Target, DNA-directed RNA polymerase subunit Rpo6: MWPTDRLTRFEVARIVGARALQIALGAPVLVKLKKGEKFNPIELAKREFMEGIVPITVKRPLPTGEKVVIDIKKAIKNWIKEYGSL

Starting binder, a nanobody: QVQLVESGGGLVQAGGSLRLSCTASGYSIEILGGAWYRQAPGKERELVAAIFDDGRTIYADSVKGRFTISRDNTKNTVSLQMDSLKPEDTAVYYCNAVVFFLGTGPLGLFWGQGTQVTVSS

Folding the sequences together gives this model.
């Protein structure tokens, strides 16, 4: 079983993508836009992810059909430690 | 690279139905979520419906109970079933979707070019 304190590359893409859609739909952005910065939901979601403040719960399905909740803050820290970036 | 192609628009009588489809074309892609917007002449573009990767949906109050958004990842399609159409639903409808490129890993947020829906009384 993949550890609940780590994310796969596919899971990271889904987290960032889901948040980008929320931002595009008008959800409050949790990072500050720089003066003159063009509004870009994908880049804002990436920044939120890298800062560990993405407001998304991740449930991973197990082979048994049960779902486990990922410790998202720890998983993001581990991602950054292993890969450095998105 | 990726094109979102809308289809299913047209002219329909009030009380009728239409099904809009938004299909992502491209190699090794997956739609992670999407939304339909509409813009009537002289008005700002407004959100109609959205569907997220986890299947959650949201709808504008003006369309709740009449419109249904759905996603089919086997066809890379986000669809909007529009029932009980009213003349005030007349607008250009735009698809907006988050696309993941399998294999390479980048994300993109793309818009379709729009499809006209006209509801006559």
């Amino acid at each position: 079983m993949w550890p609940t304190d780590r994310l796969t590359r596919f899971e990271v893409a889904r987290i960032v993508g889901a948040r980008a859609l929320q931002i595009a739909l008008g959800a409050p952005v949790l990072v500050k836009l720089k003066k003159g910065e063009k509004f870009n939901p994908i880049e804002l979601a990436k920044r939120e992810f890298m800062e560990g403040i993405v407001p998304i719960t991740v449930k991973r399905p197990l082979p048994t059909g049960e779902k486990v909740v990922i410790d998202i803050k720890k998983a993001i820290k581990n991602w950054i430690k292993e890969y450095g970036s998105l | 690279q990726v094109q979102l192609v809308e289809s299913g628009g047209g002219l329909v009588q009030a009380g009728g139905s239409l099904r809009l489809s938004c299909t992502a074309s491209g190699y090794s892609i997956e739609i992670l979520g999407g939304a339909w917007y509409r813009q009537a002449p002289g008005k700002e573009r407004e959100l109609v419906a959205a569907i997220f990767d986890d299947g959650r949906t949201i709808y504008a109050d003006s369309v709740k109970g009449r419109f249904t958004i759905s996603r089919d990842n086997t066809k890379n399609t986000v669809s909007l079933q529009m029932d009980s159409l009213k003349p005030e639903d007349t607008a250009v409808y735009y698809c907006n979707a988050v696309v993941f490129f399998l294999g390479t890993g980048p994300l993109g947020l793309f818009w379709g070019q729009g499809t006209q829906v006209t509801v006559s009384s």

The site was helical. It ran from the target's Arg9 and Phe10, past Ala13, Arg14 and Gly17, to the hydrophobic Leu21 and Leu25, with Pro41 and Ile42 alongside. Both chains are numbered sequentially, without antibody numbering. All structures and binding outcomes here were computed, and none came from an assay. Each mutant was compared with the baseline, the best design up to that point.

The first mutant changed the binder's glycine 34 to alanine, phenylalanine 52 to leucine, aspartate 53 to proline and phenylalanine 100 to methionine. On the target, Gly34 had grazed Leu21, Phe52 had covered Leu21, Gln22 and Leu25, Asp53 had formed a salt bridge with Arg14, and Phe100 had met Phe10 and Ala13. Predicted affinity sank below the baseline. No reliable pose emerged, and the lost salt bridge was only one possible cause.

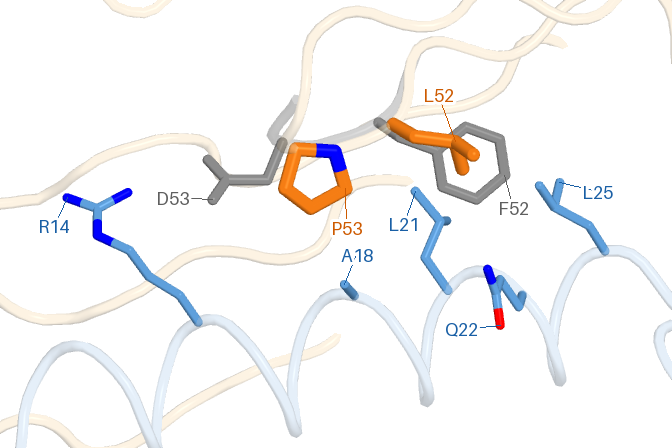
Phenylalanine 52 to leucine and aspartate 53 to proline near the target's Arg14, Leu21 and Leu25, with old side chains gray, new ones orange and target residues blue. These views use one predicted model apiece and draw its polar contacts as dashes; the description keeps to bonds found in a majority of the models.

Next came leucine 32 to arginine and glycine 108 to arginine. Leu32 had rested against the target's Arg14, and Gly108 had brushed its Ile42. Here the replacements lowered predicted binding sharply, leaving the pose uncertain. A positive charge beside Arg14 may have been repelled, though crowding at position 108 was also plausible.

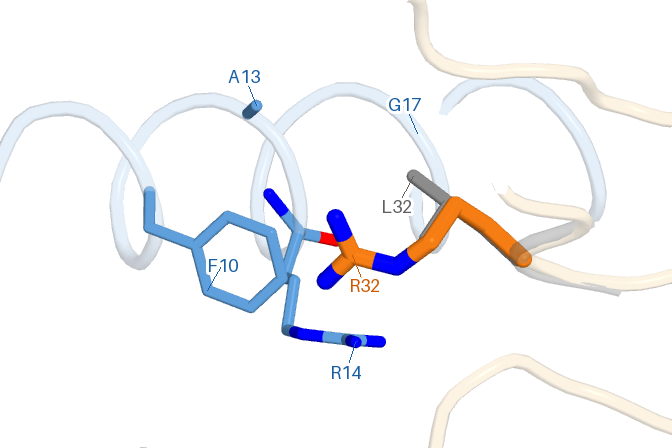
Leucine 32 to arginine beside the target's Phe10, Ala13 and Arg14.

Glutamate 30 to isoleucine altered a CDR1 residue that had formed a salt bridge with the target's Arg14. The predicted direction was upward, and this mutant became the baseline. Ile30 lay against the target's Phe10, and Leu32 gained contact with Phe10 and Ala13. Meanwhile the binder's Val98 lost Leu21, and its Leu102 lost Phe10. An exposed salt bridge often contributes little, so covering an aromatic ring may have been a good trade.

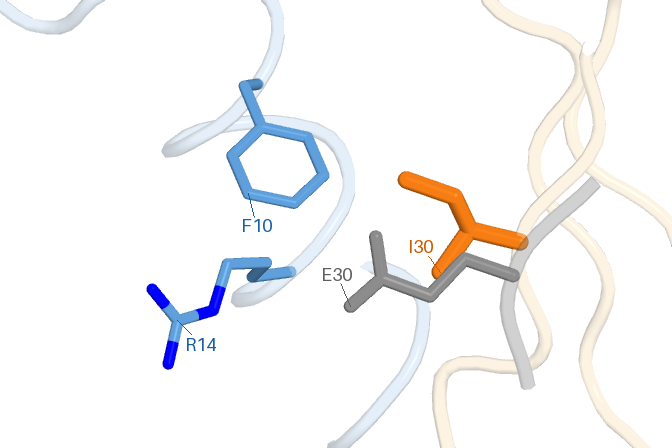
Glutamate 30 to isoleucine with the target's Phe10 and Arg14.

Another mutant combined leucine 32 to proline, glycine 34 to leucine, asparagine 96 to glycine and phenylalanine 100 to aspartate. Leu32 and Phe100 had shared the target's Phe10 and Ala13, with Leu32 also reaching Arg14. Gly34 had skimmed Leu21, and Asn96 had no lasting contact. The mutant was predicted to bind far less tightly and had no dependable pose. Aspartate would suit that nonpolar patch poorly, and proline could have distorted CDR1.

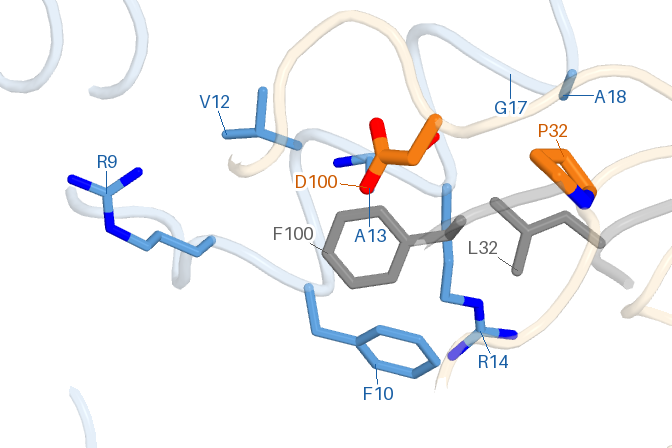
Phenylalanine 100 to aspartate and leucine 32 to proline around the target's Phe10, Ala13 and Arg14.

Leucine 32 to threonine was then joined by glycine 33 to proline, aspartate 53 to leucine and leucine 107 to phenylalanine. On the target, Leu32 had touched Phe10, Ala13 and Arg14, Gly33 had grazed Leu21, Asp53 had paired with Arg14, and Leu107 had nestled among Ala13, Val16 and Ile42. Modelled affinity fell far below the baseline. Without a credible pose, the missing charge, stiffer loop and added ring all remained suspects.

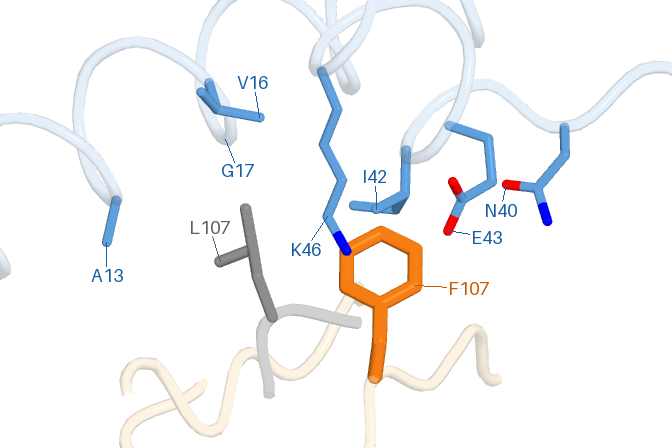
Leucine 107 to phenylalanine among the target's Ala13, Val16 and Ile42.

In CDR3, valine 98 to leucine accompanied leucine 109 to isoleucine. Val98 had faced the target's Gly17, and Leu109 its Pro41 and Ile42. These replacements greatly lowered predicted binding, and the pose was unresolved. Both residues stayed hydrophobic but branched differently, which suggested that shape mattered at one or both positions.

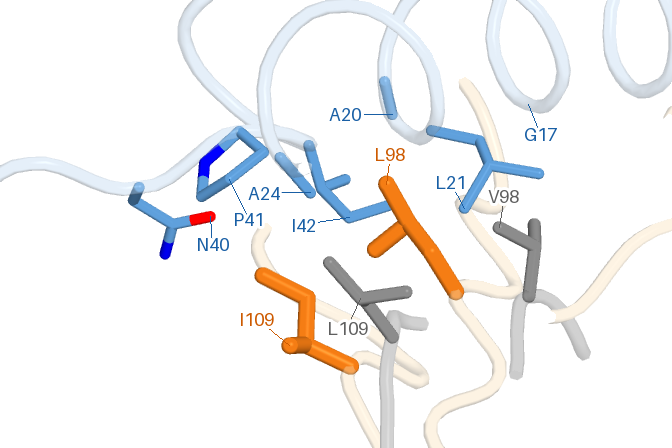
Valine 98 to leucine and leucine 109 to isoleucine near the target's Gly17, Pro41 and Ile42.

Phenylalanine 52 to leucine was tried alone, at the CDR2 position covering the target's Leu21, Gln22 and Leu25. Predicted binding went steeply downward, with no trustworthy pose. In this baseline, the smaller side chain apparently could not make up for the ring's broad contact.

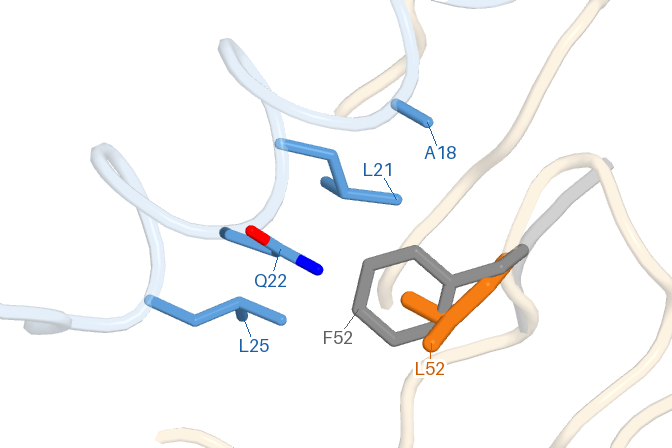
Phenylalanine 52 to leucine facing the target's Leu21, Gln22 and Leu25.

The following mutant carried glycine 33 to isoleucine, glycine 34 to phenylalanine, isoleucine 51 to tryptophan and leucine 107 to isoleucine. The first three positions had lightly touched the target's Leu21, while Leu107 had met its Ala13, Val16 and Ile42. This mutant was expected to bind much less tightly and could not be placed with confidence. Three enlargements near Leu21 may have overfilled the space.

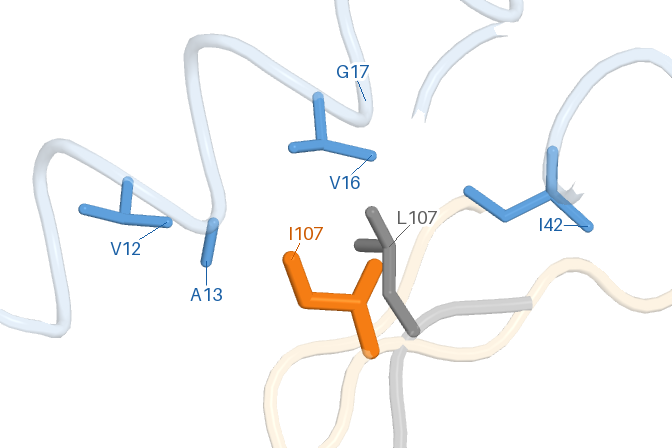
Leucine 107 to isoleucine beside the target's Ala13, Val16 and Ile42.

Isoleucine 51 to leucine was paired with aspartate 53 to glutamine. Ile51 had brushed the target's Leu21, and Asp53 had held its Arg14. Computed affinity dropped far beneath the baseline, and no convincing pose was found. Neutral glutamine cannot form a salt bridge, a likely cost, although position 51 may have contributed.

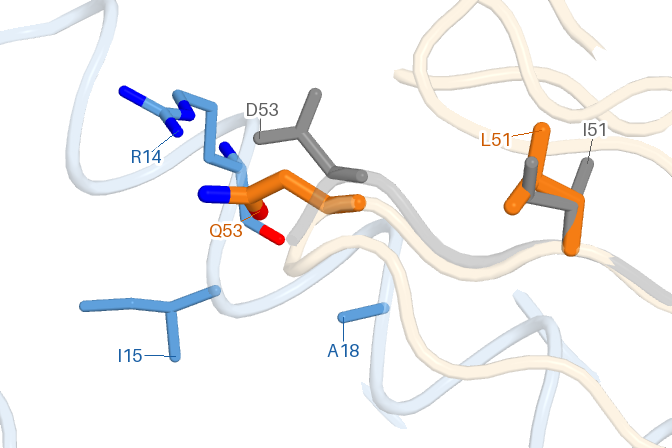
Aspartate 53 to glutamine and isoleucine 51 to leucine near the target's Arg14 and Ala18.

Phenylalanine 52 to tryptophan came with leucine 109 to glycine. On the target, Phe52 had spanned Leu21, Gln22 and Leu25, and Leu109 had covered Pro41 and Ile42. Here predicted binding was greatly reduced and the pose was in doubt. Glycine removed a hydrophobic side chain entirely, and the larger ring may not have fitted.

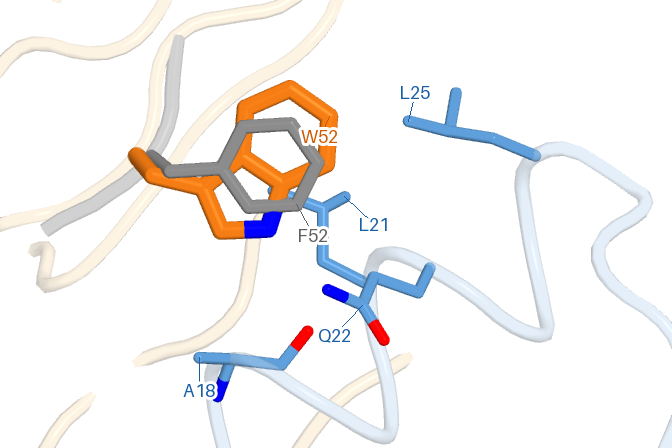
Phenylalanine 52 to tryptophan by the target's Leu21, Gln22 and Leu25.

One mutant reworked CDR3 through valine 98 to isoleucine, phenylalanine 101 to tyrosine, glycine 103 to arginine and proline 106 to asparagine. Only Val98 had touched the target consistently, at Gly17. The prediction moved upward, and all four were carried into the baseline. Ile98 still faced Gly17, the other three remained without stable contacts, and the binder's Leu32 lost Ala13. The contacts did not explain the gain.

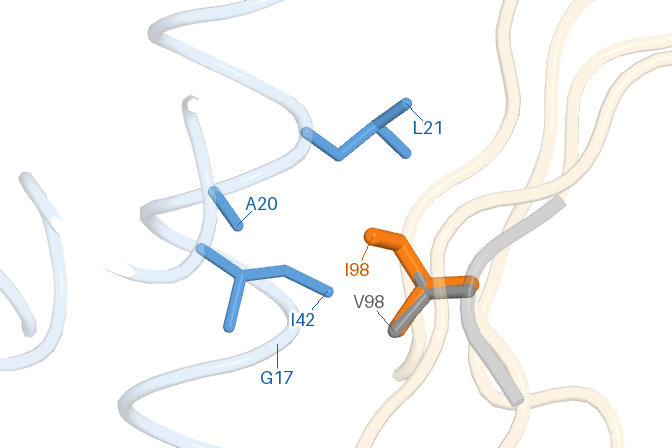
Valine 98 to isoleucine over the target's Gly17, Ala20 and Leu21.

Phenylalanine 52 to leucine was next combined with phenylalanine 100 to valine. The first ring had covered the target's Leu21, Gln22 and Leu25, and the second its Phe10 and Ala13. The mutant was predicted to bind more tightly and became the baseline. Leu52 kept only Leu21, and Val100 only Phe10. The binder's Leu32 traded Phe10 for Gly17, Asp53 gained Ala18, and Ile98 gained Ile42 as Leu109 lost it. Shrinking both rings perhaps let the loops settle differently against the helix. Since Leu52 had fared badly earlier, its effect seemed to depend on Val100, the revised CDR3 or both.

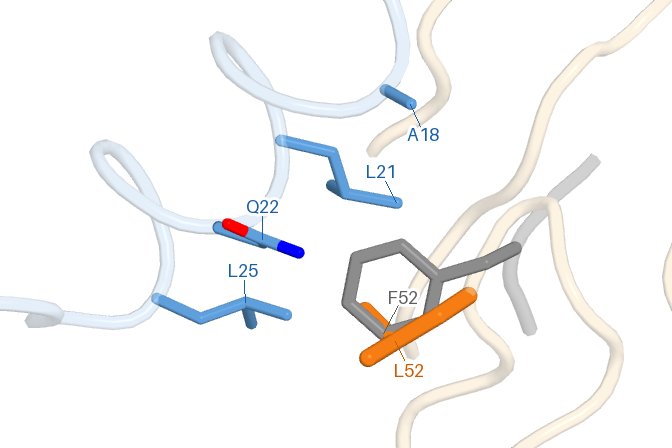
Phenylalanine 52 to leucine alongside the target's Ala18, Leu21, Gln22 and Leu25.

Alanine 35 to phenylalanine was tested with threonine 104 to tyrosine. Ala35 had grazed the target's Leu25, and Thr104 had made a backbone hydrogen bond to its Arg9. Predicted affinity fell below the baseline. Phe35 reached the target's Leu21, Ala24 and Leu25, Ile98 gained Ala20, and Leu52 shifted from Leu21 to Leu25. However, Tyr104 only skimmed Arg9, and Leu32 and Asp53 lost their packing against Arg14. Gains at one end of the site apparently cost more at the other.

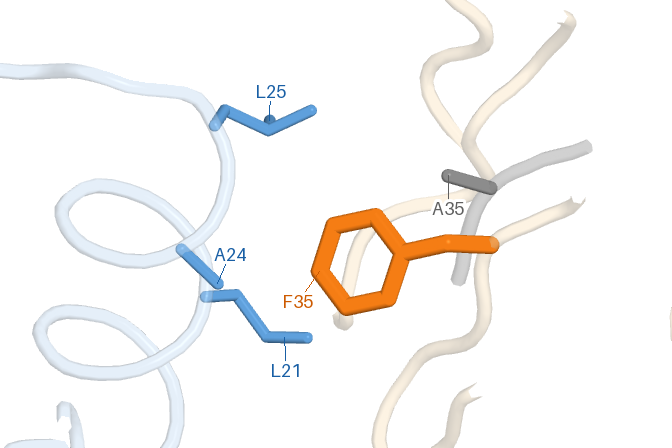
Alanine 35 to phenylalanine against the target's Leu21, Ala24 and Leu25.

Isoleucine 30 to glutamine changed a residue that by now only brushed the target's Phe10. The replacement kept predicted binding about steady and was not retained. Gln30 touched Phe10 just as lightly, while the binder's Asp53 lost its packing against Arg14. Position 30 seemed not to need a hydrophobic residue here, so the earlier gain may have come partly from removing glutamate.

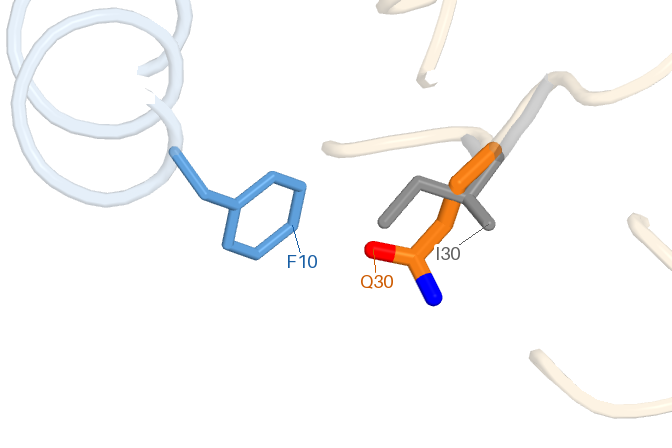
Isoleucine 30 to glutamine near the target's Phe10.

A further mutant joined arginine 103 to asparagine, glycine 105 to serine, leucine 107 to phenylalanine and glycine 108 to glutamate. On the target, Arg103 had grazed Arg9, Gly105 Arg9 and Ala13, and Gly108 Ile42, while Leu107 had sat against Val16, Gly17 and Ile42. The predicted direction was sharply downward, with no secure pose. The ring may have been too bulky, or the loop may have needed its glycines.

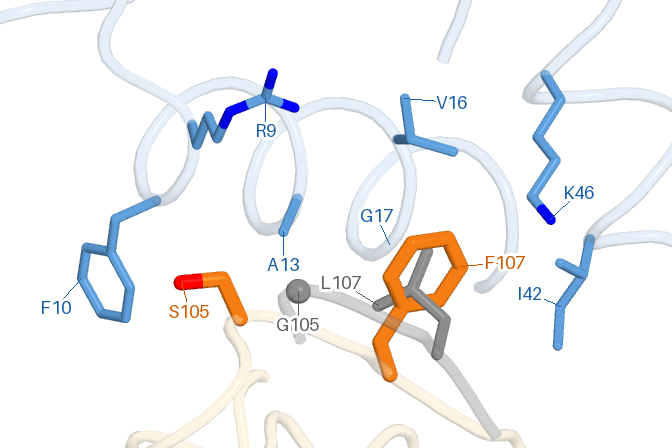
Leucine 107 to phenylalanine and glycine 105 to serine near the target's Arg9, Ala13, Val16 and Ile42.

Glycine 34 to methionine came with isoleucine 51 to valine, arginine 56 to glycine and leucine 102 to glycine. Gly34 and Ile51 had skimmed the target's Leu21, Arg56 had skimmed its Gln22, and Leu102 had again been leaning on its Phe10. The mutant was expected to bind far more weakly, and its placement was uncertain. Crowding at position 34 and uncovering Phe10 were both plausible causes.

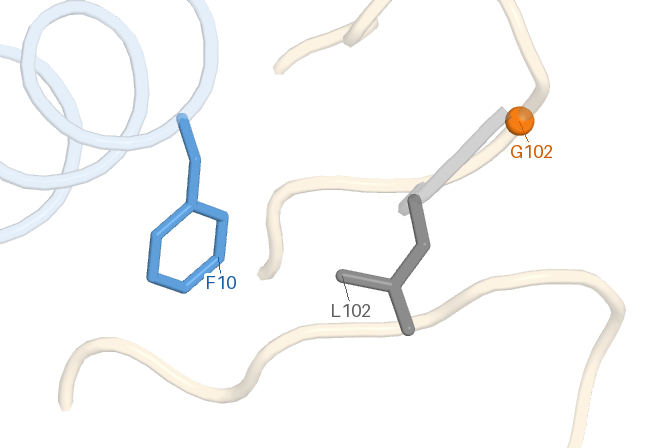
Leucine 102 to glycine beside the target's Phe10.

Leucine 107 to glutamine altered the residue lying against the target's Val16, Gly17 and Ile42. Predicted affinity stayed roughly level, so the baseline stood. Gln107 kept Val16 and Ile42 and hydrogen-bonded to the backbone of the target's Ala13. The binder's Val100 gained Ala13, but Thr104 lost its bond to Arg9. The gains and losses probably cancelled.

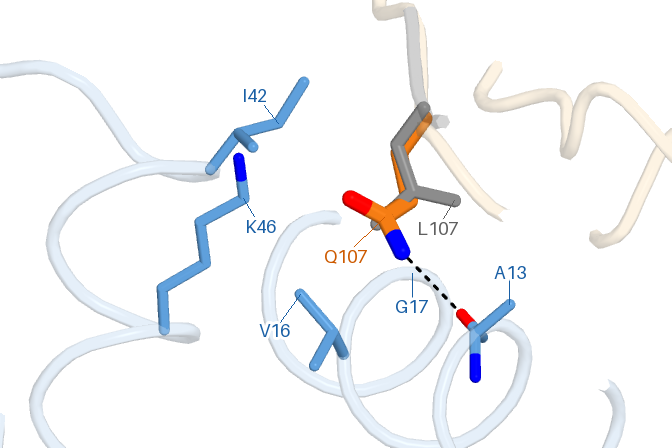
Leucine 107 to glutamine among the target's Ala13, Val16 and Ile42.

The best design therefore carried Ile30, Leu52, Ile98, Val100, Tyr101, Arg103 and Asn106. It was predicted to bind far better than the starting nanobody, with a confidently modelled interface.

Final binder: QVQLVESGGGLVQAGGSLRLSCTASGYSIIILGGAWYRQAPGKERELVAAILDDGRTIYADSVKGRFTISRDNTKNTVSLQMDSLKPEDTAVYYCNAIVVYLRTGNLGLFWGQGTQVTVSS

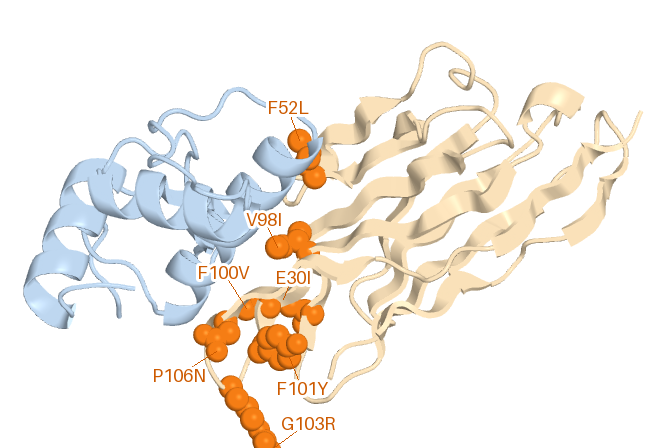
The whole final complex, with the target pale blue, the binder pale orange and side chains that differ from the start as orange spheres.

Overall, the predictions favored medium-sized aliphatic side chains along this helical face. The binder's Val100 and Leu102 covered the target's Phe10, its Leu32 met Arg14 and Gly17, and its Ile98 spanned Gly17, Leu21 and Ile42. Leu52 met the target's Leu21, Leu47 and Ala50 its Leu25, and Leu109 its Pro41. Leucine was favored at 52 only alongside Val100 and the revised CDR3. The favored polar anchors were the binder's Asp53, paired with Arg14, and Thr104, with its backbone bond to Arg9. Position 107, beside the target's Val16 and Ile42, accepted leucine or glutamine, and position 30 did best uncharged.

The predictions disfavored mutants that removed the charge at 53, replaced Leu32 or Leu109, enlarged glycines 33, 34 or 108, or put a ring at 35 or 107. Those replacements always came in groups, so each warning remained tentative.